# Fitting a nanobody to a phage glutaredoxin domain

How does a binder grip a surface where acidic side chains lie beside oily ones and exposed backbone? Covering hydrophobic groups is generally favorable, but polar groups stripped of water need new partners. Our target, a glutaredoxin domain-containing protein from Caudoviricetes, poses this problem.

Target: MSYLVYGKENCKFCTAAKNLLDAKGKKYTYKQIGVDTTKEELLEFCQEFGVIPRTVPQIFCDSFGEMDYIGGFEELEKAIKFDI

Starting nanobody: QVQLQESGGGLVQAGGSLRLSCAASGHTSSIRAMGWFRQAPGKEREFVGAIRWSSGSTSYADSVKDRFTISRDNAKNTVYLEMNNLKPEDTAVYYCAALSGKRGLFYVPEFYDYWGQGTQVTVSS

Backbone model:
């Protein structure tokens, strides 16, 4: 199980998401828009899930061999408490 | 709206088998995954397994892996949970759930939009 976080510099909830994943001992990849990826690449990826990425962070999880869309920090908080 | 109805629960001796069914009706074209959850008295609802609608891919909790199998019949919009080598600790109310929203950790019950009423499975020693 591995998380994927898209974020920006100076993003309060992006930092909170990383801190939460670190505190729970979860593996994750962080991609900074404009550094590690482009806005266009994020948009194309989110289209696979029917999502328009209007905010950051955008968080995904590769669990059981398939990628799932979580949402933002609030959704990550909900998801992480049901860790398997 | 989607409606879910579980069936097939009952009393079985340890080592036995049961097959649960979950029939979906209504706006079933919106379903992205179907999940099975269970809740024993005094415990929180836990993930049992799920099937992704488009790929047919299945996933299971470690406690039931190799004993439980999820399958589907797309013509009937029905999902099955075949439970083999049942143990007393499998005793619970089993719930079927449907994920139709864009968000979806399929092992997290809060992401499921629709729930059945549950069917009791009791495994005696």
């Amino acid at each position: 199980m591995s998380y994927l976080v898209y974020g920006k510099e100076n993003c309060k909830f992006c930092t909170a998401a990383k801190n939460l994943l670190d505190a729970k001992g979860k593996k994750y990849t962080y991609k900074q828009i404009g550094v590690d990826t482009t806005k266009e690449e994020l948009l194309e990826f989110c289209q696979e899930f029917g999502v328009i990425p209007r905010t950051v962070p955008q968080i995904f999880c590769d669990s059981f061999g398939e990628m799932d869309y979580i949402g933002g920090f609030e959704e990550l908080e909900k998801a992480i408490k049901f860790d398997i | 709206q989607v409606q879910l109805q579980e069936s097939g629960g009952g009393l079985v001796q340890a080592g036995g088998s049961l097959r649960l069914s979950c029939a979906a009706s209504g706006h079933t074209s919106s379903i992205r995954a179907m999940g099975w959850f269970r809740q024993a008295p005094g415990k929180e609802r836990e993930f049992v397994g799920a099937i992704r609608w488009s790929s047919g891919s299945t996933s299971y909790a470690d406690s039931v892996k190799d004993r439980f199998t999820i399958s589907r019949d797309n013509a009937k919009n029905t999902v099955y949970l075949e439970m083999n080598n049942l143990k007393p600790e499998d005793t619970a109310v089993y719930y079927c759930a449907a994920l139709s929203g864009k968000r979806g950790l399929f092992y997290v019950p809060e992401f499921y939009d629709y729930w059945g009423q549950g069917t009791q499975v009791t495994v005696s020693s």

All structures and outcomes here are computed, and none is measured. Numbering is sequential along each chain rather than by an antibody scheme. Each variant edits the running best nanobody, and only improvements carry forward.

## 1. R52I

Does R52I give this binder better affinity than the running best has?

Result: No, predicted affinity is far poorer. In CDR2, Arg52 forms salt bridges with target Glu66 and Asp68. Isoleucine cannot pair with these acids, which may explain why the variant finds no reliable pose.

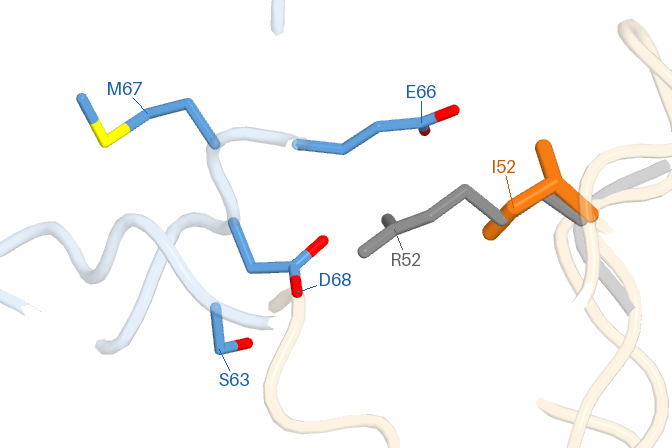
R52I laid onto the earlier pose, with the old side chain gray, the new one orange, and target residues, including Glu66 and Asp68, blue. In every panel, a dashed line is a polar contact in that particular model; the text follows the consensus of the predictions, so the two can differ.

## 2. S59I

What happens to binding if we go with S59I?

Result: Predicted binding is roughly unchanged. Isoleucine keeps this CDR2 position against target Phe64 and also reaches target Ile84, without evident benefit. Serine stays.

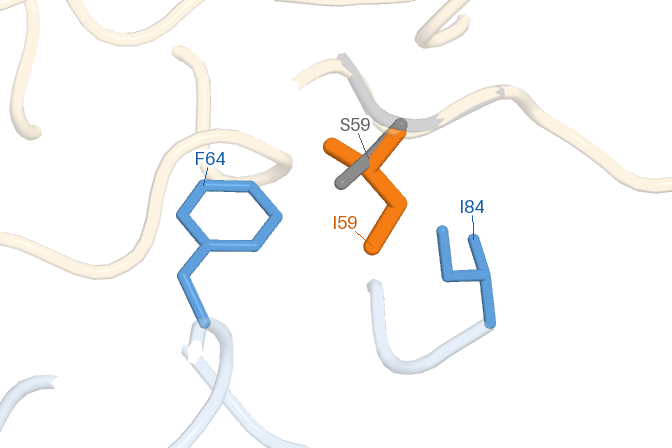
S59I near target Phe64 and Ile84, with the old binder laid onto the new pose.

## 3. V108M

Is the V108M variant a stronger binder than the running best?

Result: No, it is predicted to be much weaker. In CDR3, Val108 rests against target Ala79 and Phe82. Methionine leaves the pose uncertain, perhaps because it is too long for this space.

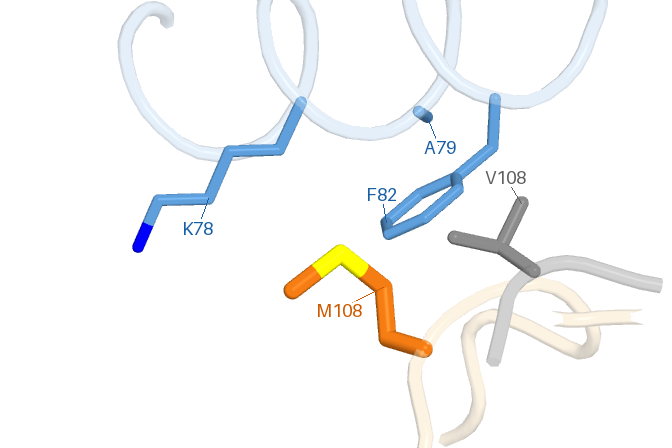
V108M beside target Lys78, Ala79 and Phe82.

## 4. L105H

Does L105H improve complementarity at the interface?

Result: No, modelled binding worsens. CDR3's Leu105 nestles against target Cys61, Ile70 and Ala79. Histidine yields no dependable pose, and its polar ring probably suits this oily patch poorly.

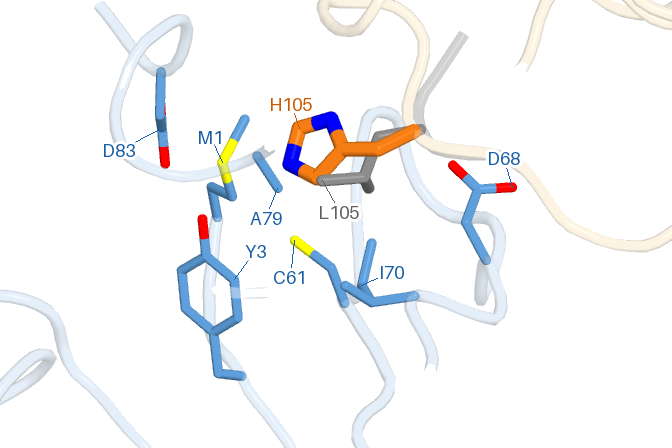
L105H near target Cys61, Ile70 and Ala79.

## 5. K102V

If the K102V variant were built, would it beat the running best?

Result: Most likely, yes, by prediction. CDR3's Lys102 hydrogen-bonds to the backbone of target Gly50, whereas valine lies against target Val51 and Tyr69. Compact hydrophobic contact seems worth more than that bond, and K102V carries forward.

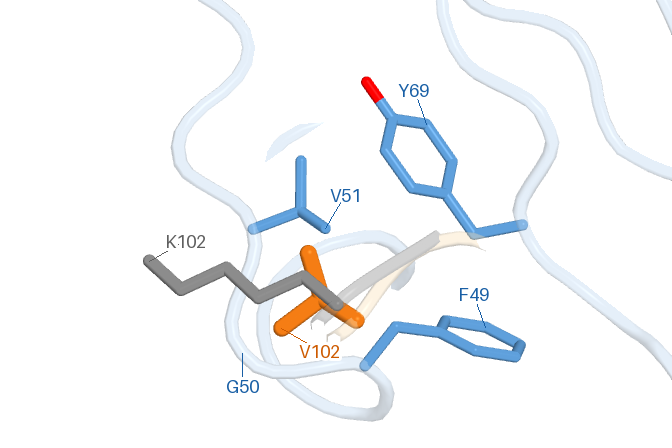
K102V beside target Gly50, Val51 and Tyr69.

## 6. Y107F

Does Y107F give better affinity than the running best has?

Result: Yes, computed affinity is better. This CDR3 ring still touches target Met1, Phe82 and Ile84, and adds Asp83. Removing the hydroxyl may make it cheaper to bury. Y107F is kept.

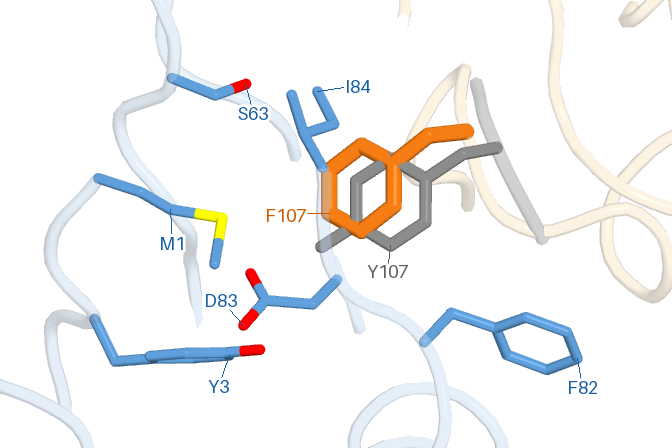
Y107F among target Met1, Phe82, Asp83 and Ile84.

## 7. F106L

What happens to binding with F106L?

Result: It is predicted to improve. Leucine keeps this CDR3 position on target Phe64 but gives up Ile84, while binder Phe47 gains contact with target Phe64, and binder Phe107 with target Ser63. A smaller side chain may let its neighbors settle. F106L joins K102V and Y107F in the running best.

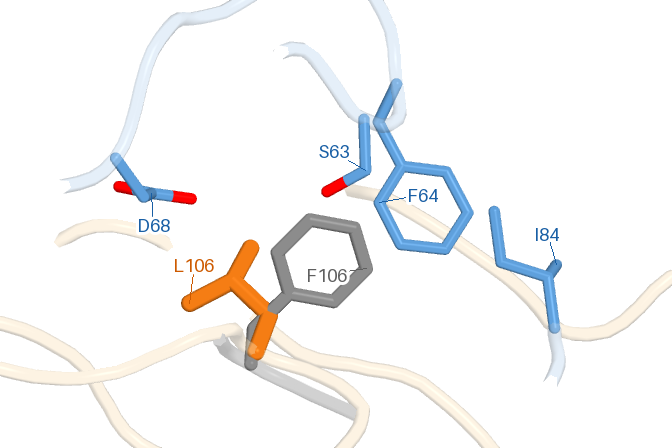
F106L near target Phe64 and Ile84.

## 8. F107I

Is the F107I variant a stronger binder?

Result: No, it is modelled as weaker. Isoleucine gains target Phe64 but loses target Ser63 and Ile84. A branched side chain apparently covers this patch less well than a flat ring.

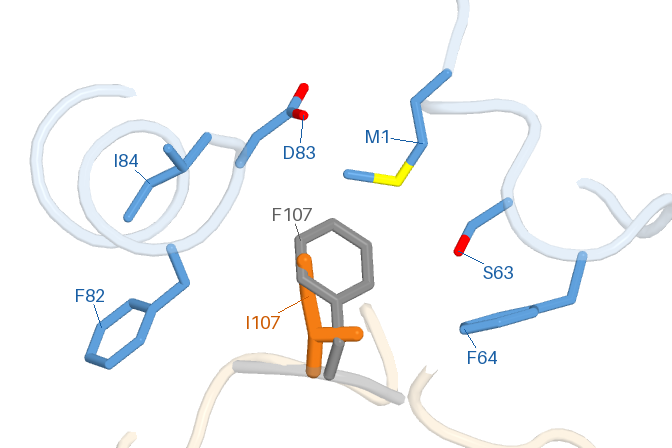
F107I among target Met1, Phe64, Phe82 and Ile84.

## 9. F107Q

Does F107Q improve the fit to the target?

Result: No, predicted binding worsens. Glutamine hydrogen-bonds to target Ser63 and touches Phe64, but abandons the target's Met1, Phe82, Asp83 and Ile84. The new bond seems poor compensation for the ring's packing.

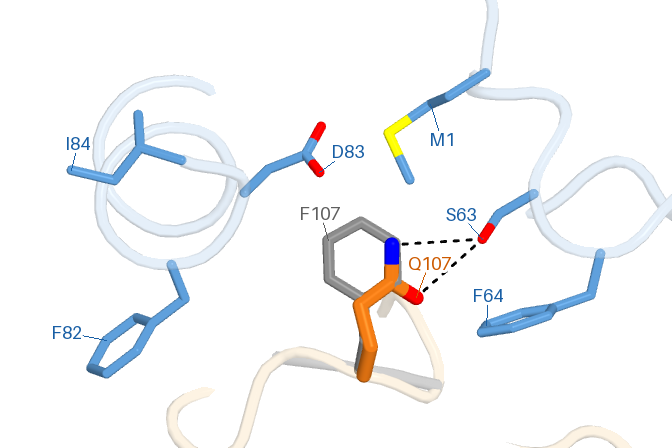
F107Q near target Ser63, Phe64 and Phe82.

## 10. F111Y

Would the F111Y variant, once built, outperform the running best?

Result: Probably not; it is expected to fall far short. CDR3's Phe111 lies against target Glu75 and Ala79. Tyrosine trades that packing for a hydrogen bond to the backbone of target Ile70, suggesting that accommodating the hydroxyl displaces the ring.

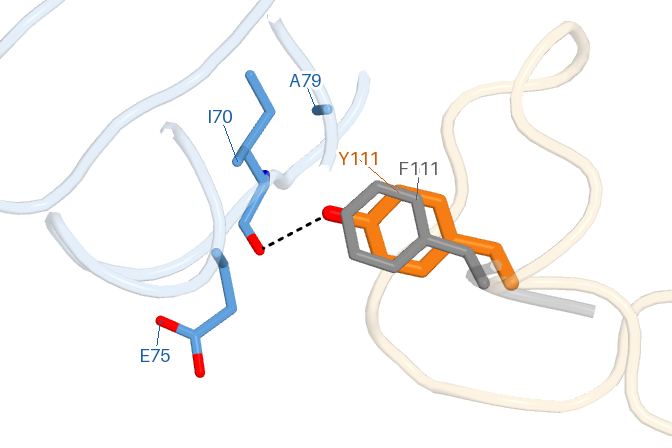
F111Y beside target Ile70, Glu75 and Ala79.

## 11. R52N

Does R52N raise affinity for the target?

Result: No, computed affinity is poorer. Asparagine only grazes target Glu66, and the salt bridges vanish. Taken with R52I, this suggests that the position needs charge and reach, beyond mere polarity.

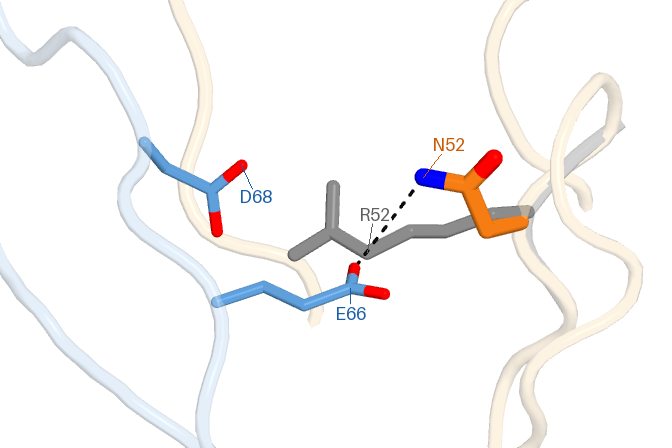
R52N beside target Glu66 and Asp68.

## 12. W53L

What does W53L do to binding?

Result: Very little, according to the prediction. Neither side chain at this CDR2 position makes lasting contact with the target, which presumably explains the indifference. Tryptophan stays.

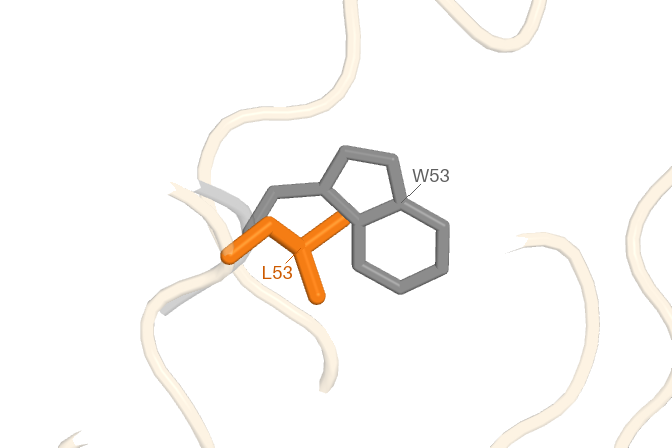
W53L, with no target residue close enough to draw.

## 13. L105Y

Does the L105Y variant bind more strongly than the running best?

Result: No, predicted binding is far weaker. Tyrosine keeps target Cys61 and Ile70, and exchanges Asp68 for Met1 and Ala79. However, binder Phe47 and Leu106 both lose target Phe64. With L105H, this suggests that polar rings fit badly here, and tyrosine may wedge the interface apart.

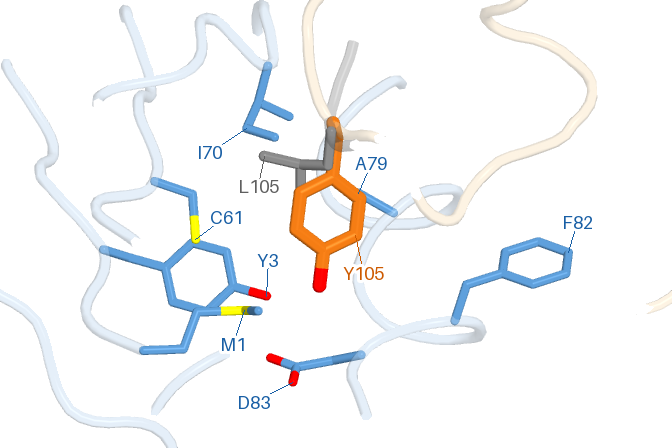
L105Y among target Met1, Cys61, Ile70 and Ala79.

## 14. G104L

Does G104L make the interface more complementary?

Result: No, modelled binding worsens sharply. CDR3's Gly104 forms a backbone-to-backbone hydrogen bond with target Tyr69. With leucine no convincing pose emerges, possibly because this loop arrangement cannot accommodate its branched bulk.

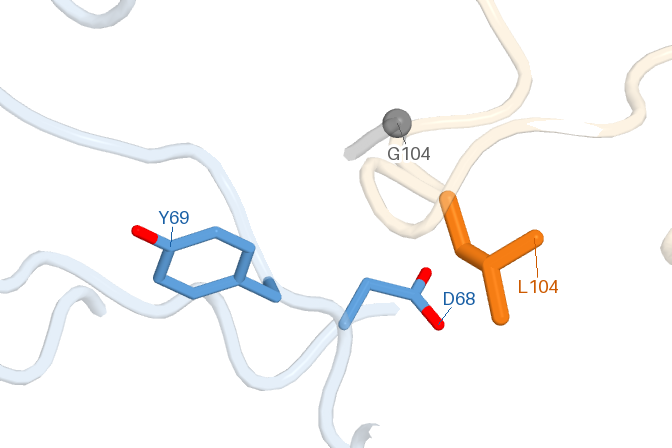
G104L beside target Asp68 and Tyr69.

## 15. G104S

If we built the G104S variant, would it beat the running best?

Result: Probably not; it is predicted to fall short. Serine preserves the backbone bond and adds a hydrogen bond to target Asp68, so its own contacts do not explain the decline. The cost may lie along the loop, where Leu106 loses target Phe64, and Phe107 loses target Ser63 and Ile84.

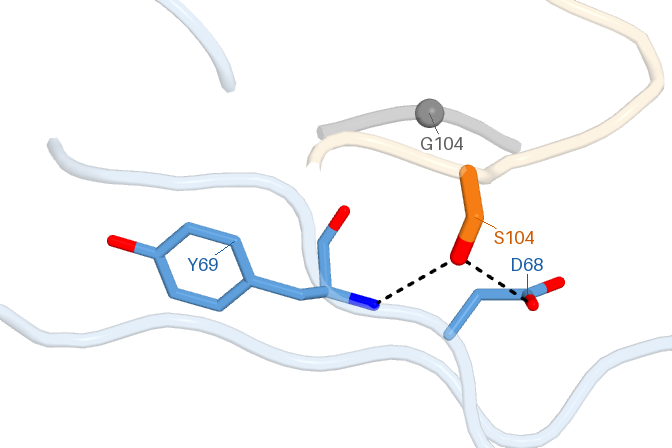
G104S beside target Asp68 and Tyr69.

## 16. R103Y

Does R103Y give this binder better affinity?

Result: No, expected affinity is far poorer. CDR3's Arg103 lies along target Tyr69 and Ile70 and forms a salt bridge with target Glu75. Tyrosine merely brushes Tyr69, so lost charge pairing and lost packing probably both matter.

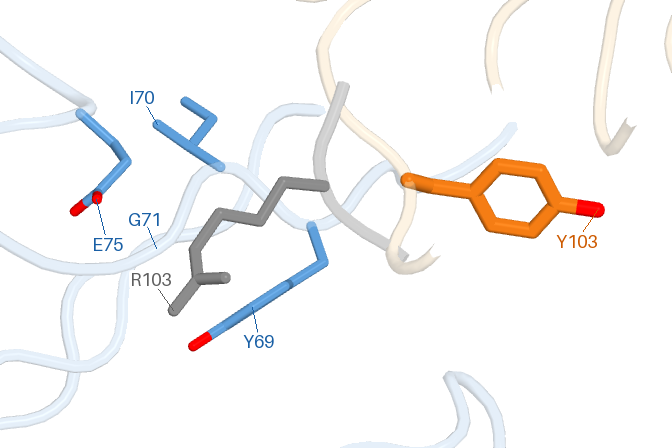
R103Y near target Tyr69, Ile70 and Glu75.

## 17. S59G and G104R

What happens to binding if we make S59G and G104R together?

Result: It is predicted to improve, and both edits are kept. Binder Gly59 scarcely reaches target Phe64, while binder Arg52 gains hydrogen bonds to the backbone of target Ser63 and Phe64. Binder Arg104 gives up glycine's backbone pairing, instead leaning on target Tyr69 and hydrogen-bonding to the backbone of target Ile70.

Arginine may support a loop arrangement that leucine and serine do not, or Gly59 may permit the shift. Neither edit is tested alone, so neither can take the credit.

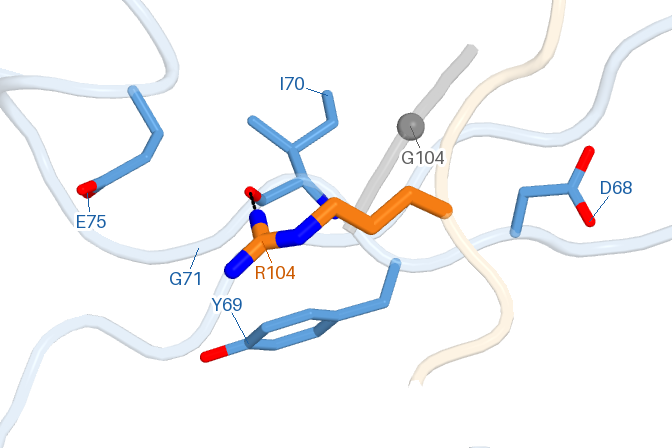
G104R near target Tyr69, Ile70 and Glu75.

## The overall best

Final nanobody: QVQLQESGGGLVQAGGSLRLSCAASGHTSSIRAMGWFRQAPGKEREFVGAIRWSSGSTGYADSVKDRFTISRDNAKNTVYLEMNNLKPEDTAVYYCAALSGVRRLLFVPEFYDYWGQGTQVTVSS

This design carries S59G, K102V, G104R, F106L and Y107F. It is predicted to bind far better than the start, with a confidently modelled interface. Its CDR3 has changed partners: Arg103 and Leu105 now pair with the backbone of target Tyr69, and Arg103 forms salt bridges with target Glu48 and Glu66.

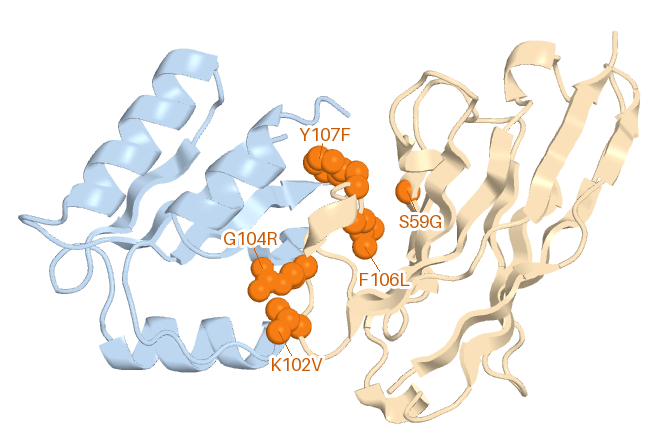
The final complex, with the target pale blue, the binder pale orange, and side chains that differ from the start as orange spheres.

## What does this target want?

The predictions favor arginine at binder positions 52 and 103, facing the target's acids, along with backbone hydrogen bonds to target Tyr69. They also favor binder Arg104 and Gly59 as a pair.

Elsewhere in CDR3, they favor closely fitted hydrophobic side chains: Val102 on target Tyr69, Leu105 on target Cys61 and Ile70, Phe107 on target Met1, Phe82 and Ile84, and Val108 and Phe111 around target Ala79. Leucine is preferred to phenylalanine at binder position 106, although it has no steady contact in the final model.

The predictions argue against removing the charge at binder position 52 or 103, putting polar groups at 105, 107 or 111, swapping the ring at 107 for isoleucine, lengthening 108 to methionine, or placing leucine or serine at 104. They give little reason to buy a hydrogen bond at the expense of the binder's aromatic packing.